# Side-chain replacements in a minibinder directed at SecB

Proline is the signature residue of this site on preprotein translocase subunit SecB from Candidatus Woesearchaeota, recurring along a loop that lies beside a helix and an exposed strand.

Target sequence: MTVIGIQFDKIQLEKFAPAKGKVSVNNNVAVKDVDKVEIAFGNTKQEVLKFDFEFKANYDPKIAELTFIGSLTYFDKKEKVTELAAGWKKDKKIPKEIMNPILNSILSKCNIEALVLSREVNLPPPIPMPKVNLK

Starting 73-residue minibinder: FNFSAEIDVEDIEDYRSDLRFFEEAYENGIPLSVLFVDEKTGETLNFPFTRELIKALIDHFRTAIARMEEANQ

Backbone model:
């Protein structure tokens, strides 16, 4: 399985007040839809899976809101793409072994862009910092 | 999936500590991850940091620290 691209359709950051002292950032990431789509790859057409996503970060208390809306393109064997699309159509579920890497890709891309945007308006990173966990 | 973080944006020493941590991880190729726990469902997601994300964090912290140092003069 392969993630071959992430595209943003909406990038919105609205700052209401300066960040001062302790700031709480509440994050939500969700896959909103999964569809089978056809793309051109060289001289051939490939059926791929498109994951529509939404990422939101709210900087409390009433400091800022950050929203990304976009899509992720997923490549796999034709049988797998068809199976996943049918499963989503049936009950809006994707197996965790597929969904977790998808969510990680979305989160990584969103947070890289969020770091660029937050730097411009002097906001902290929206993602929790790893602490040293020797595991 | 819902998760949260809390940050003191005026704690320059915590920012400096975080910057050194990410710089060492980037330079030495140390794998970093954080475990997200969904606040509504309790489901977990292990989130590994890519080198690109670590680099973006380093750049962000350097800028933030420079701003705080300027404000303190």

All structures described here, and all gains, losses and neutral effects, were estimated by computation rather than measured. Each mutant was made from the best design so far and compared with it, and replacements were carried forward only where stated.

## H60→Y

H60, in binder helix 2, lay against target L115, S118, R119 and P125 and hydrogen-bonded to the backbone of L115 and L123. Scoring suggested unchanged binding. Tyrosine kept the L123 bond and reached target P124 but lost the L115 bond, apparently an even trade.

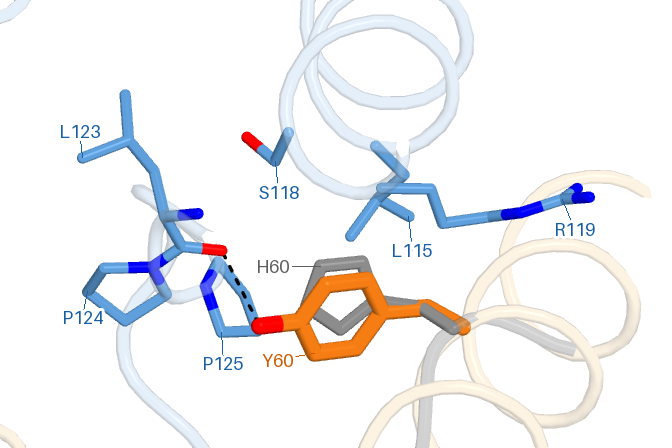
H60→Y beside target L115, R119, L123 and P124, with the old side chain gray, the new one orange and target residues blue. Dashes in these pictures mark polar contacts in a single prediction; the text follows the consensus of the predictions, so the two can differ.

## E43→D/R67→S

Binder E43, in strand 3, grazed target K96, while R67, in helix 2, bonded to the backbone of target R119. This mutant was predicted to bind comparably to the best design so far. Aspartate formed a salt bridge with K96 and serine made no lasting contact, changes that may have cancelled out.

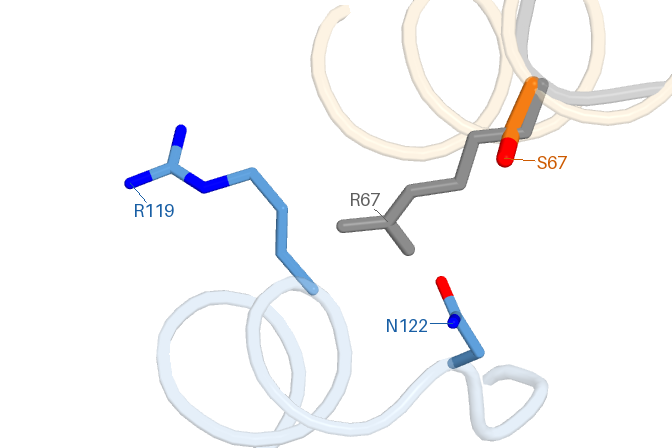
R67→S with target R119 and N122.

## F47→Y

F47, in binder strand 3, rested against target N104, L107, S108 and I127. The replacement amounted to a predicted loss for binding. Tyrosine hydrogen-bonded to target N111 but left N104 and I127, suggesting that accommodating the hydroxyl cost useful packing.

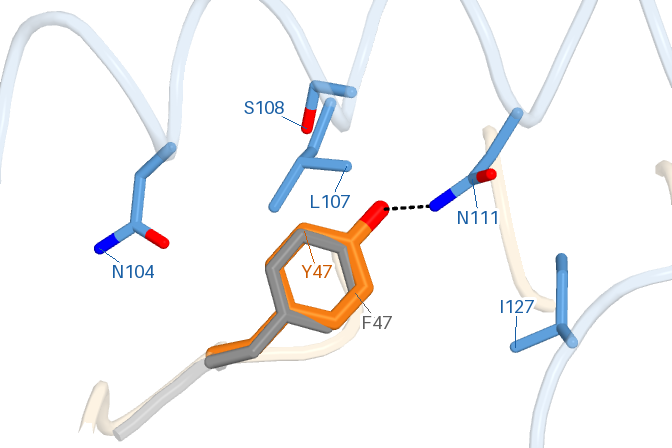
F47→Y with target N104, L107, S108, N111 and I127.

## T41→D/T50→S

Of these binder loop residues, T41 had no stable target contact and T50 only brushed target S108. Computed affinity did not depart from that of the best design so far. Aspartate stayed clear of the target and serine skimmed S108 and I112, so both were probably too peripheral to matter.

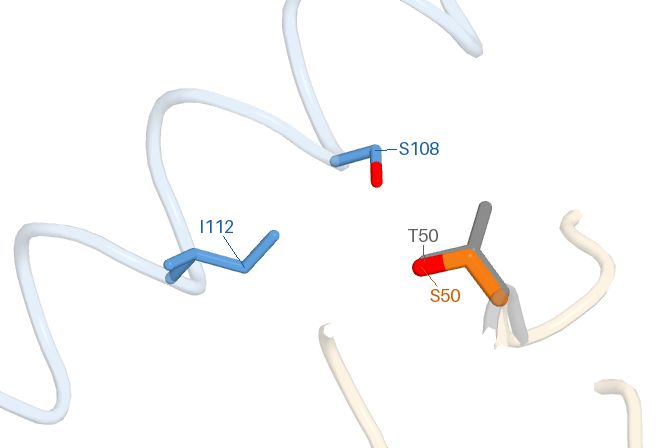
T50→S with target S108 and I112.

## F47→M/R67→Y

Binder F47 bridged the target helix and loop residue I127, and binder R67 bonded to target R119. Scoring the pair suggested poorer binding. Methionine kept the helix contacts but lost I127, while tyrosine exchanged the R119 bond for contact with target N122. Either change could have been responsible.

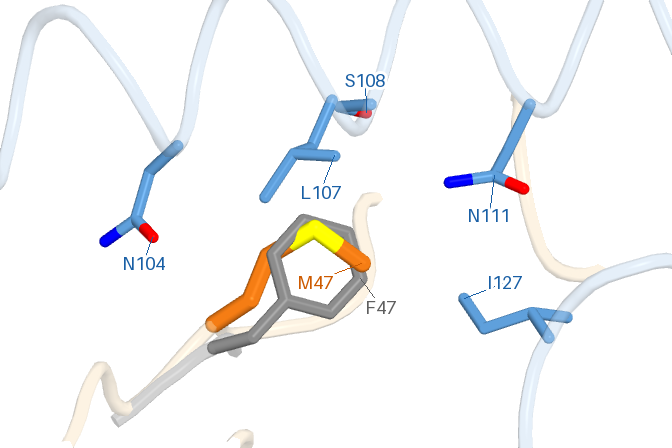
F47→M with target N104, L107, S108 and I127.

## F36→L/H60→Y

F36, in binder strand 2, touched target L107, I127 and P128, while binder H60 sat between the target helix and loop. The mutant was predicted to be a stronger binder, and both replacements were carried forward. Leucine retained only P128, and tyrosine added packing against target L123 and P124. Since H60→Y alone had been neutral, leucine probably contributed, by itself or together with tyrosine, perhaps by easing crowding.

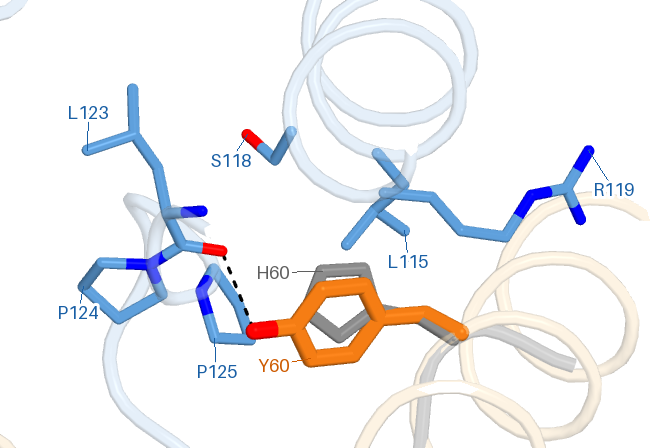
H60→Y with target L115, R119, L123, P124 and P125.

## N2→L/F21→M

N2, in binder strand 1, hydrogen-bonded to target N28, and F21, in helix 1, touched target P130 and V132. The pair represented a modelled gain for binding and was kept. Leucine lay against N28 without the bond, methionine preserved both contacts, and binder D18 reached target M129. Leucine's greater preference for strands or methionine's flexibility may have helped, but their effects were not separated.

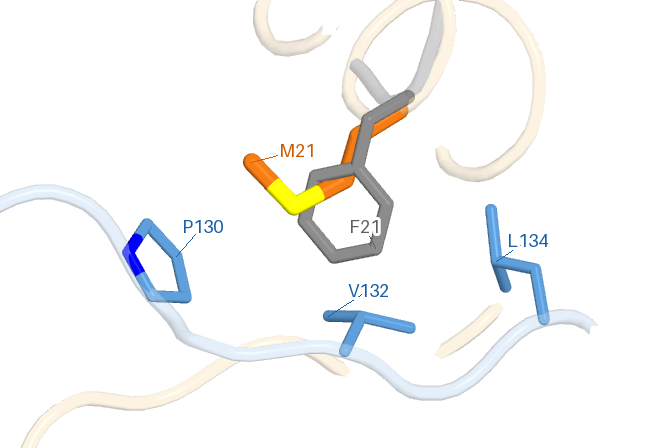
F21→M with target P130, V132 and L134.

## E10→K

E10, in the loop after binder strand 1, hydrogen-bonded to the backbone of target G21. Predicted affinity declined. Lysine scarcely reached G21, and binder V9 lost contact with target V23. Lysine's side chain cannot accept a hydrogen bond, and its charge probably suited the nearby target K20 and K22 poorly.

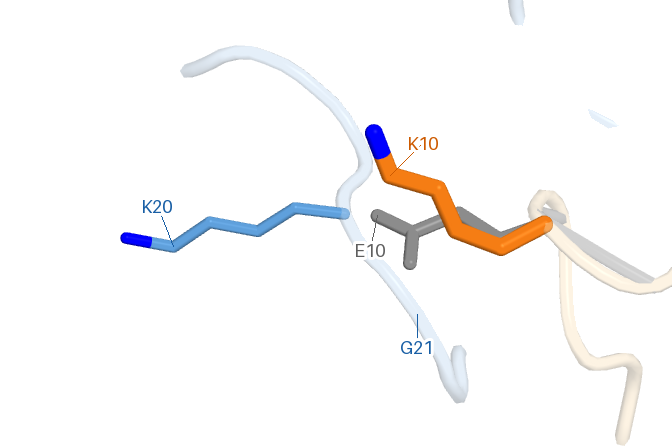
E10→K with target K20 and G21.

## F47→Y/R67→K

Binder F47 still contacted the target helix and I127, and binder R67 now bonded to target R119 and N122. The calculations pointed to poorer binding. Tyrosine formed hydrogen bonds with target S108 and N111 but lost I127, and lysine kept only the N122 bond. The result echoed F47→Y alone, although lysine may have shared the cost.

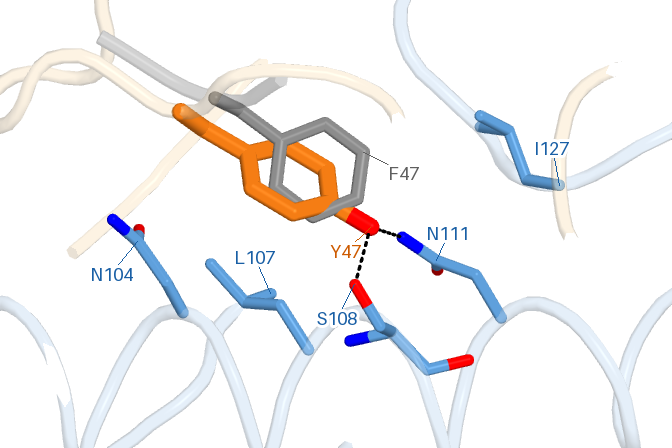
F47→Y with target N104, S108, N111 and I127.

## E24→F

E24, in binder helix 1, lay against target L134. This mutant was expected to bind more weakly than the best design so far. Phenylalanine found no consistent partner on the target, so it presumably added exposed nonpolar surface while giving up a contact.

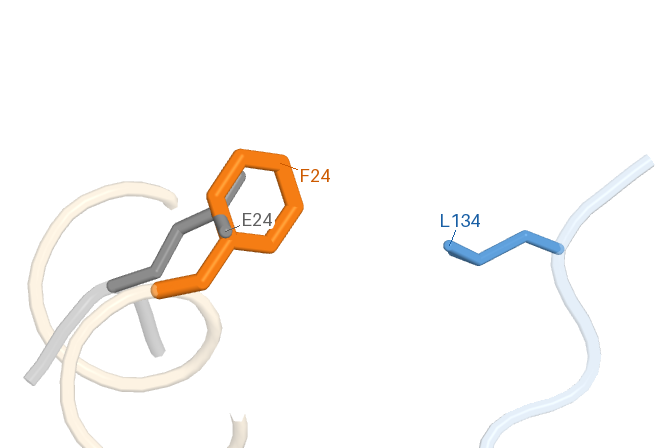
E24→F with target L134.

## S4→E

S4, in binder strand 1, hydrogen-bonded to target N26. The replacement was a computed loss for binding. Glutamate touched N26 without that bond, and binder F3 and A5 lost contact with target L107 and P128, respectively. A short polar side chain seemed to fit the paired strands better.

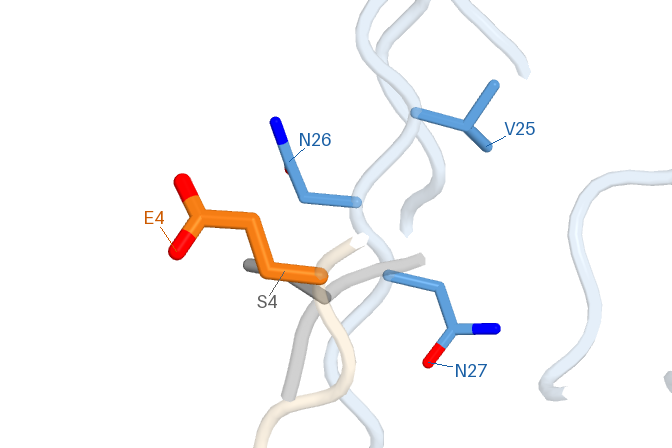
S4→E with target V25, N26 and N27.

## A5→N/Y60→H

A5, in binder strand 1, paired with the backbone of target V25 and touched P128, while binder Y60 met the target helix, P124 and P125. Predicted affinity fell sharply. Asparagine kept the pairing but lost P128, and histidine lost P124 while regaining the bond to target L115. Histidine and tyrosine had been comparable earlier, which cast suspicion on the larger, polar residue at position 5, though it was not tested alone.

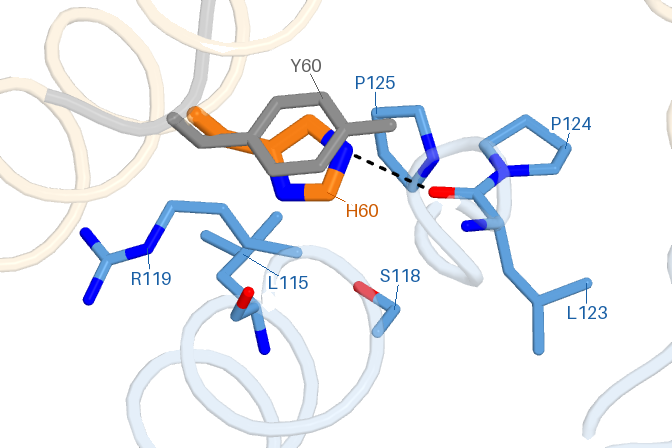
Y60→H with target L115, R119, L123, P124 and P125.

## F1→M

F1, at the start of binder strand 1, held target V29 through backbone hydrogen bonding only. Scoring suggested better binding, and the replacement was carried forward. Methionine kept the same pairing, and the distant binder F61 regained target P125. The local contacts did not explain the gain.

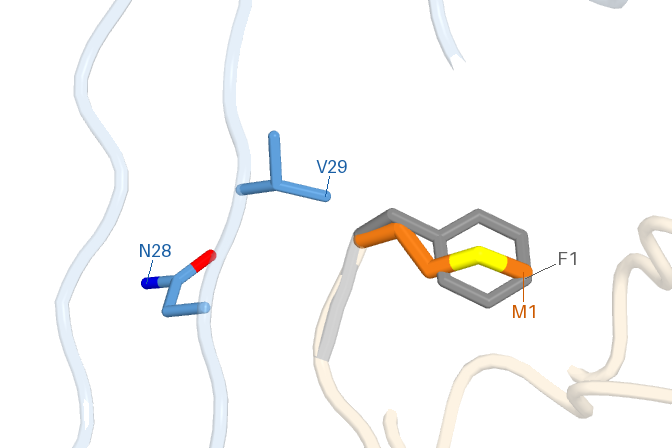
F1→M with target N28 and V29.

## A5→P

Binder A5 paired with target V25 and set its methyl group against target P128. The mutant was predicted to be a weaker binder. Proline retained a backbone bond and added packing against target V25 and I127, but binder helix 2 lost contacts with target P125 and N122. With a rigid ring and no amide hydrogen, proline may have strained the strand and shifted the binder.

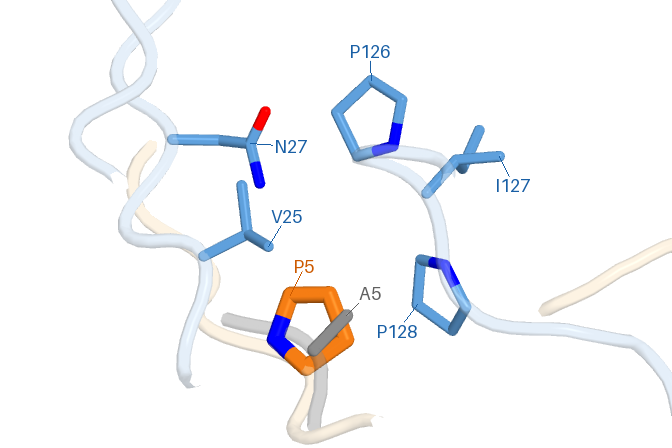
A5→P with target V25, I127 and P128.

## N46→L

N46, in binder strand 3, bonded through its backbone to target N104. The replacement was neutral for modelled binding. Leucine made the same bond, consistent with a position where the side chain mattered little.

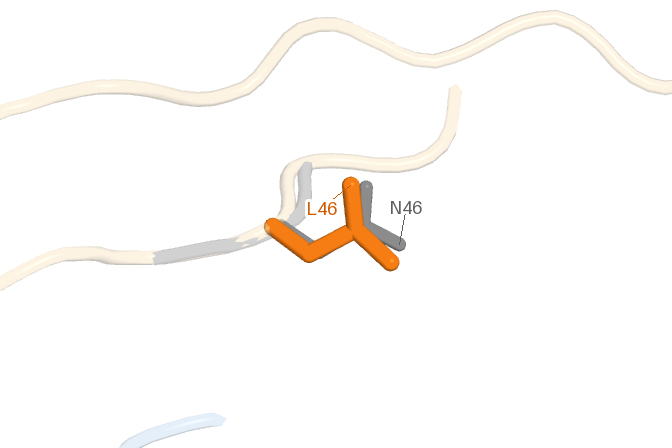
N46→L, with no target residue close enough to be drawn.

## F49→I

Binder loop residue F49 leaned on target P130. Computed affinity stayed about level. Isoleucine maintained that contact, suggesting that a branched aliphatic group could stand in for the ring.

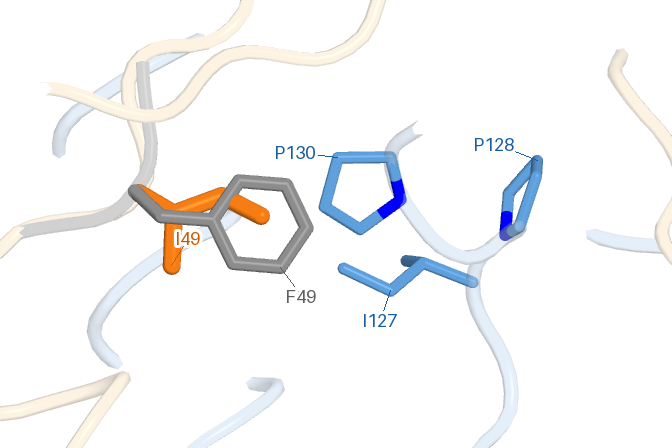
F49→I with target I127, P128 and P130.

## L57→Y

L57, in binder helix 2, contacted target L115, P125 and M129. The calculations indicated essentially unchanged binding. Tyrosine kept those partners and hydrogen-bonded to target N111, but contacts lost by binder V34, L45 and F61 may have offset the addition.

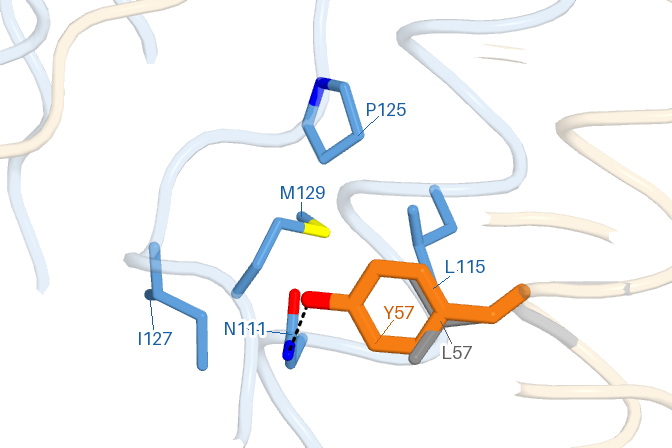
L57→Y with target N111, L115, P125 and M129.

## L2→I/N46→L

Binder L2 lay against target N28, and the backbone of binder N46 bonded to target N104. Predicted binding was comparable to that of the best design so far. Both interactions persisted, probably because one replacement was conservative and the other involved only a backbone contact.

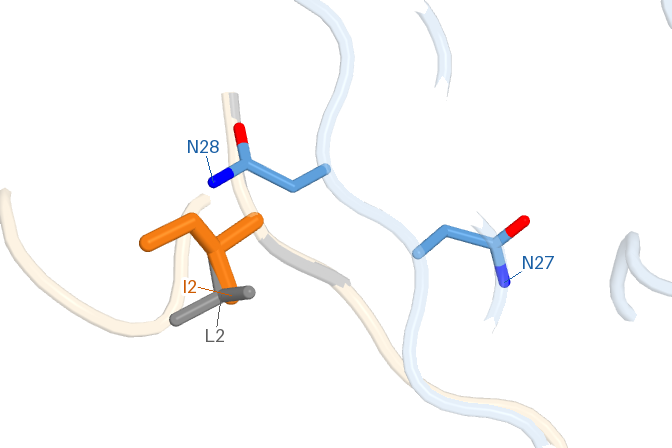
L2→I with target N27 and N28.

## F3→H

F3, in binder strand 1, paired with target N27 and placed its ring against target L107 and P128. The replacement came out as a predicted loss for binding. Histidine kept the pairing and P128 but traded L107 for target I127, and binder A5 lost P128. The smaller, more polar ring was probably a poorer match for this nonpolar patch.

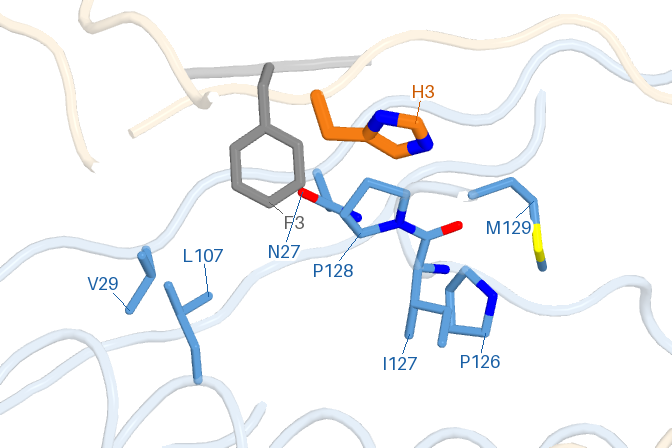
F3→H with target N27, L107, I127 and P128.

## F1→M/N2→L/F21→M/F36→L/H60→Y

The best design overall carried these five replacements. It was predicted to bind far better than the starting design, and its interface was modelled with confidence.

Final sequence: MLFSAEIDVEDIEDYRSDLRMFEEAYENGIPLSVLLVDEKTGETLNFPFTRELIKALIDYFRTAIARMEEANQ

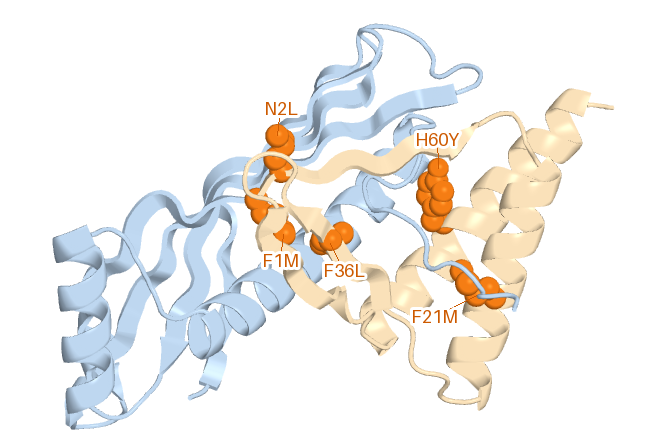
The final complex, with the target pale blue, the binder pale orange and side chains that differ from the start as orange spheres.

The predictions favored a binder whose first strand paired with the target backbone from G21 to V29. Along that binder segment they preferred methionine to phenylalanine at position 1, a nonpolar ring at 3, a short hydrogen-bonding side chain at 4, alanine at 5 and an acceptor such as glutamate at 10.

Against the target helix and proline-rich loop, they favored largely nonpolar packing. Binder F47 spanned target L107 and I127, and every mutant that replaced it lost I127 and fared worse. Binder L57, Y60 and F61 covered target P125, while M21 and F22 of the binder met target P130. Leucine at binder positions 2 and 36, methionine at 21 and tyrosine at 60 were favored only as members of pairs. Positions 46, 49 and 57 tolerated the alternatives tried.

The predictions argued against proline, and probably asparagine, at binder position 5, and against histidine at 3, glutamate at 4, lysine at 10, phenylalanine at 24 and tyrosine at 47. New hydrogen bonds to target N111 brought no predicted benefit when existing packing was lost along with them.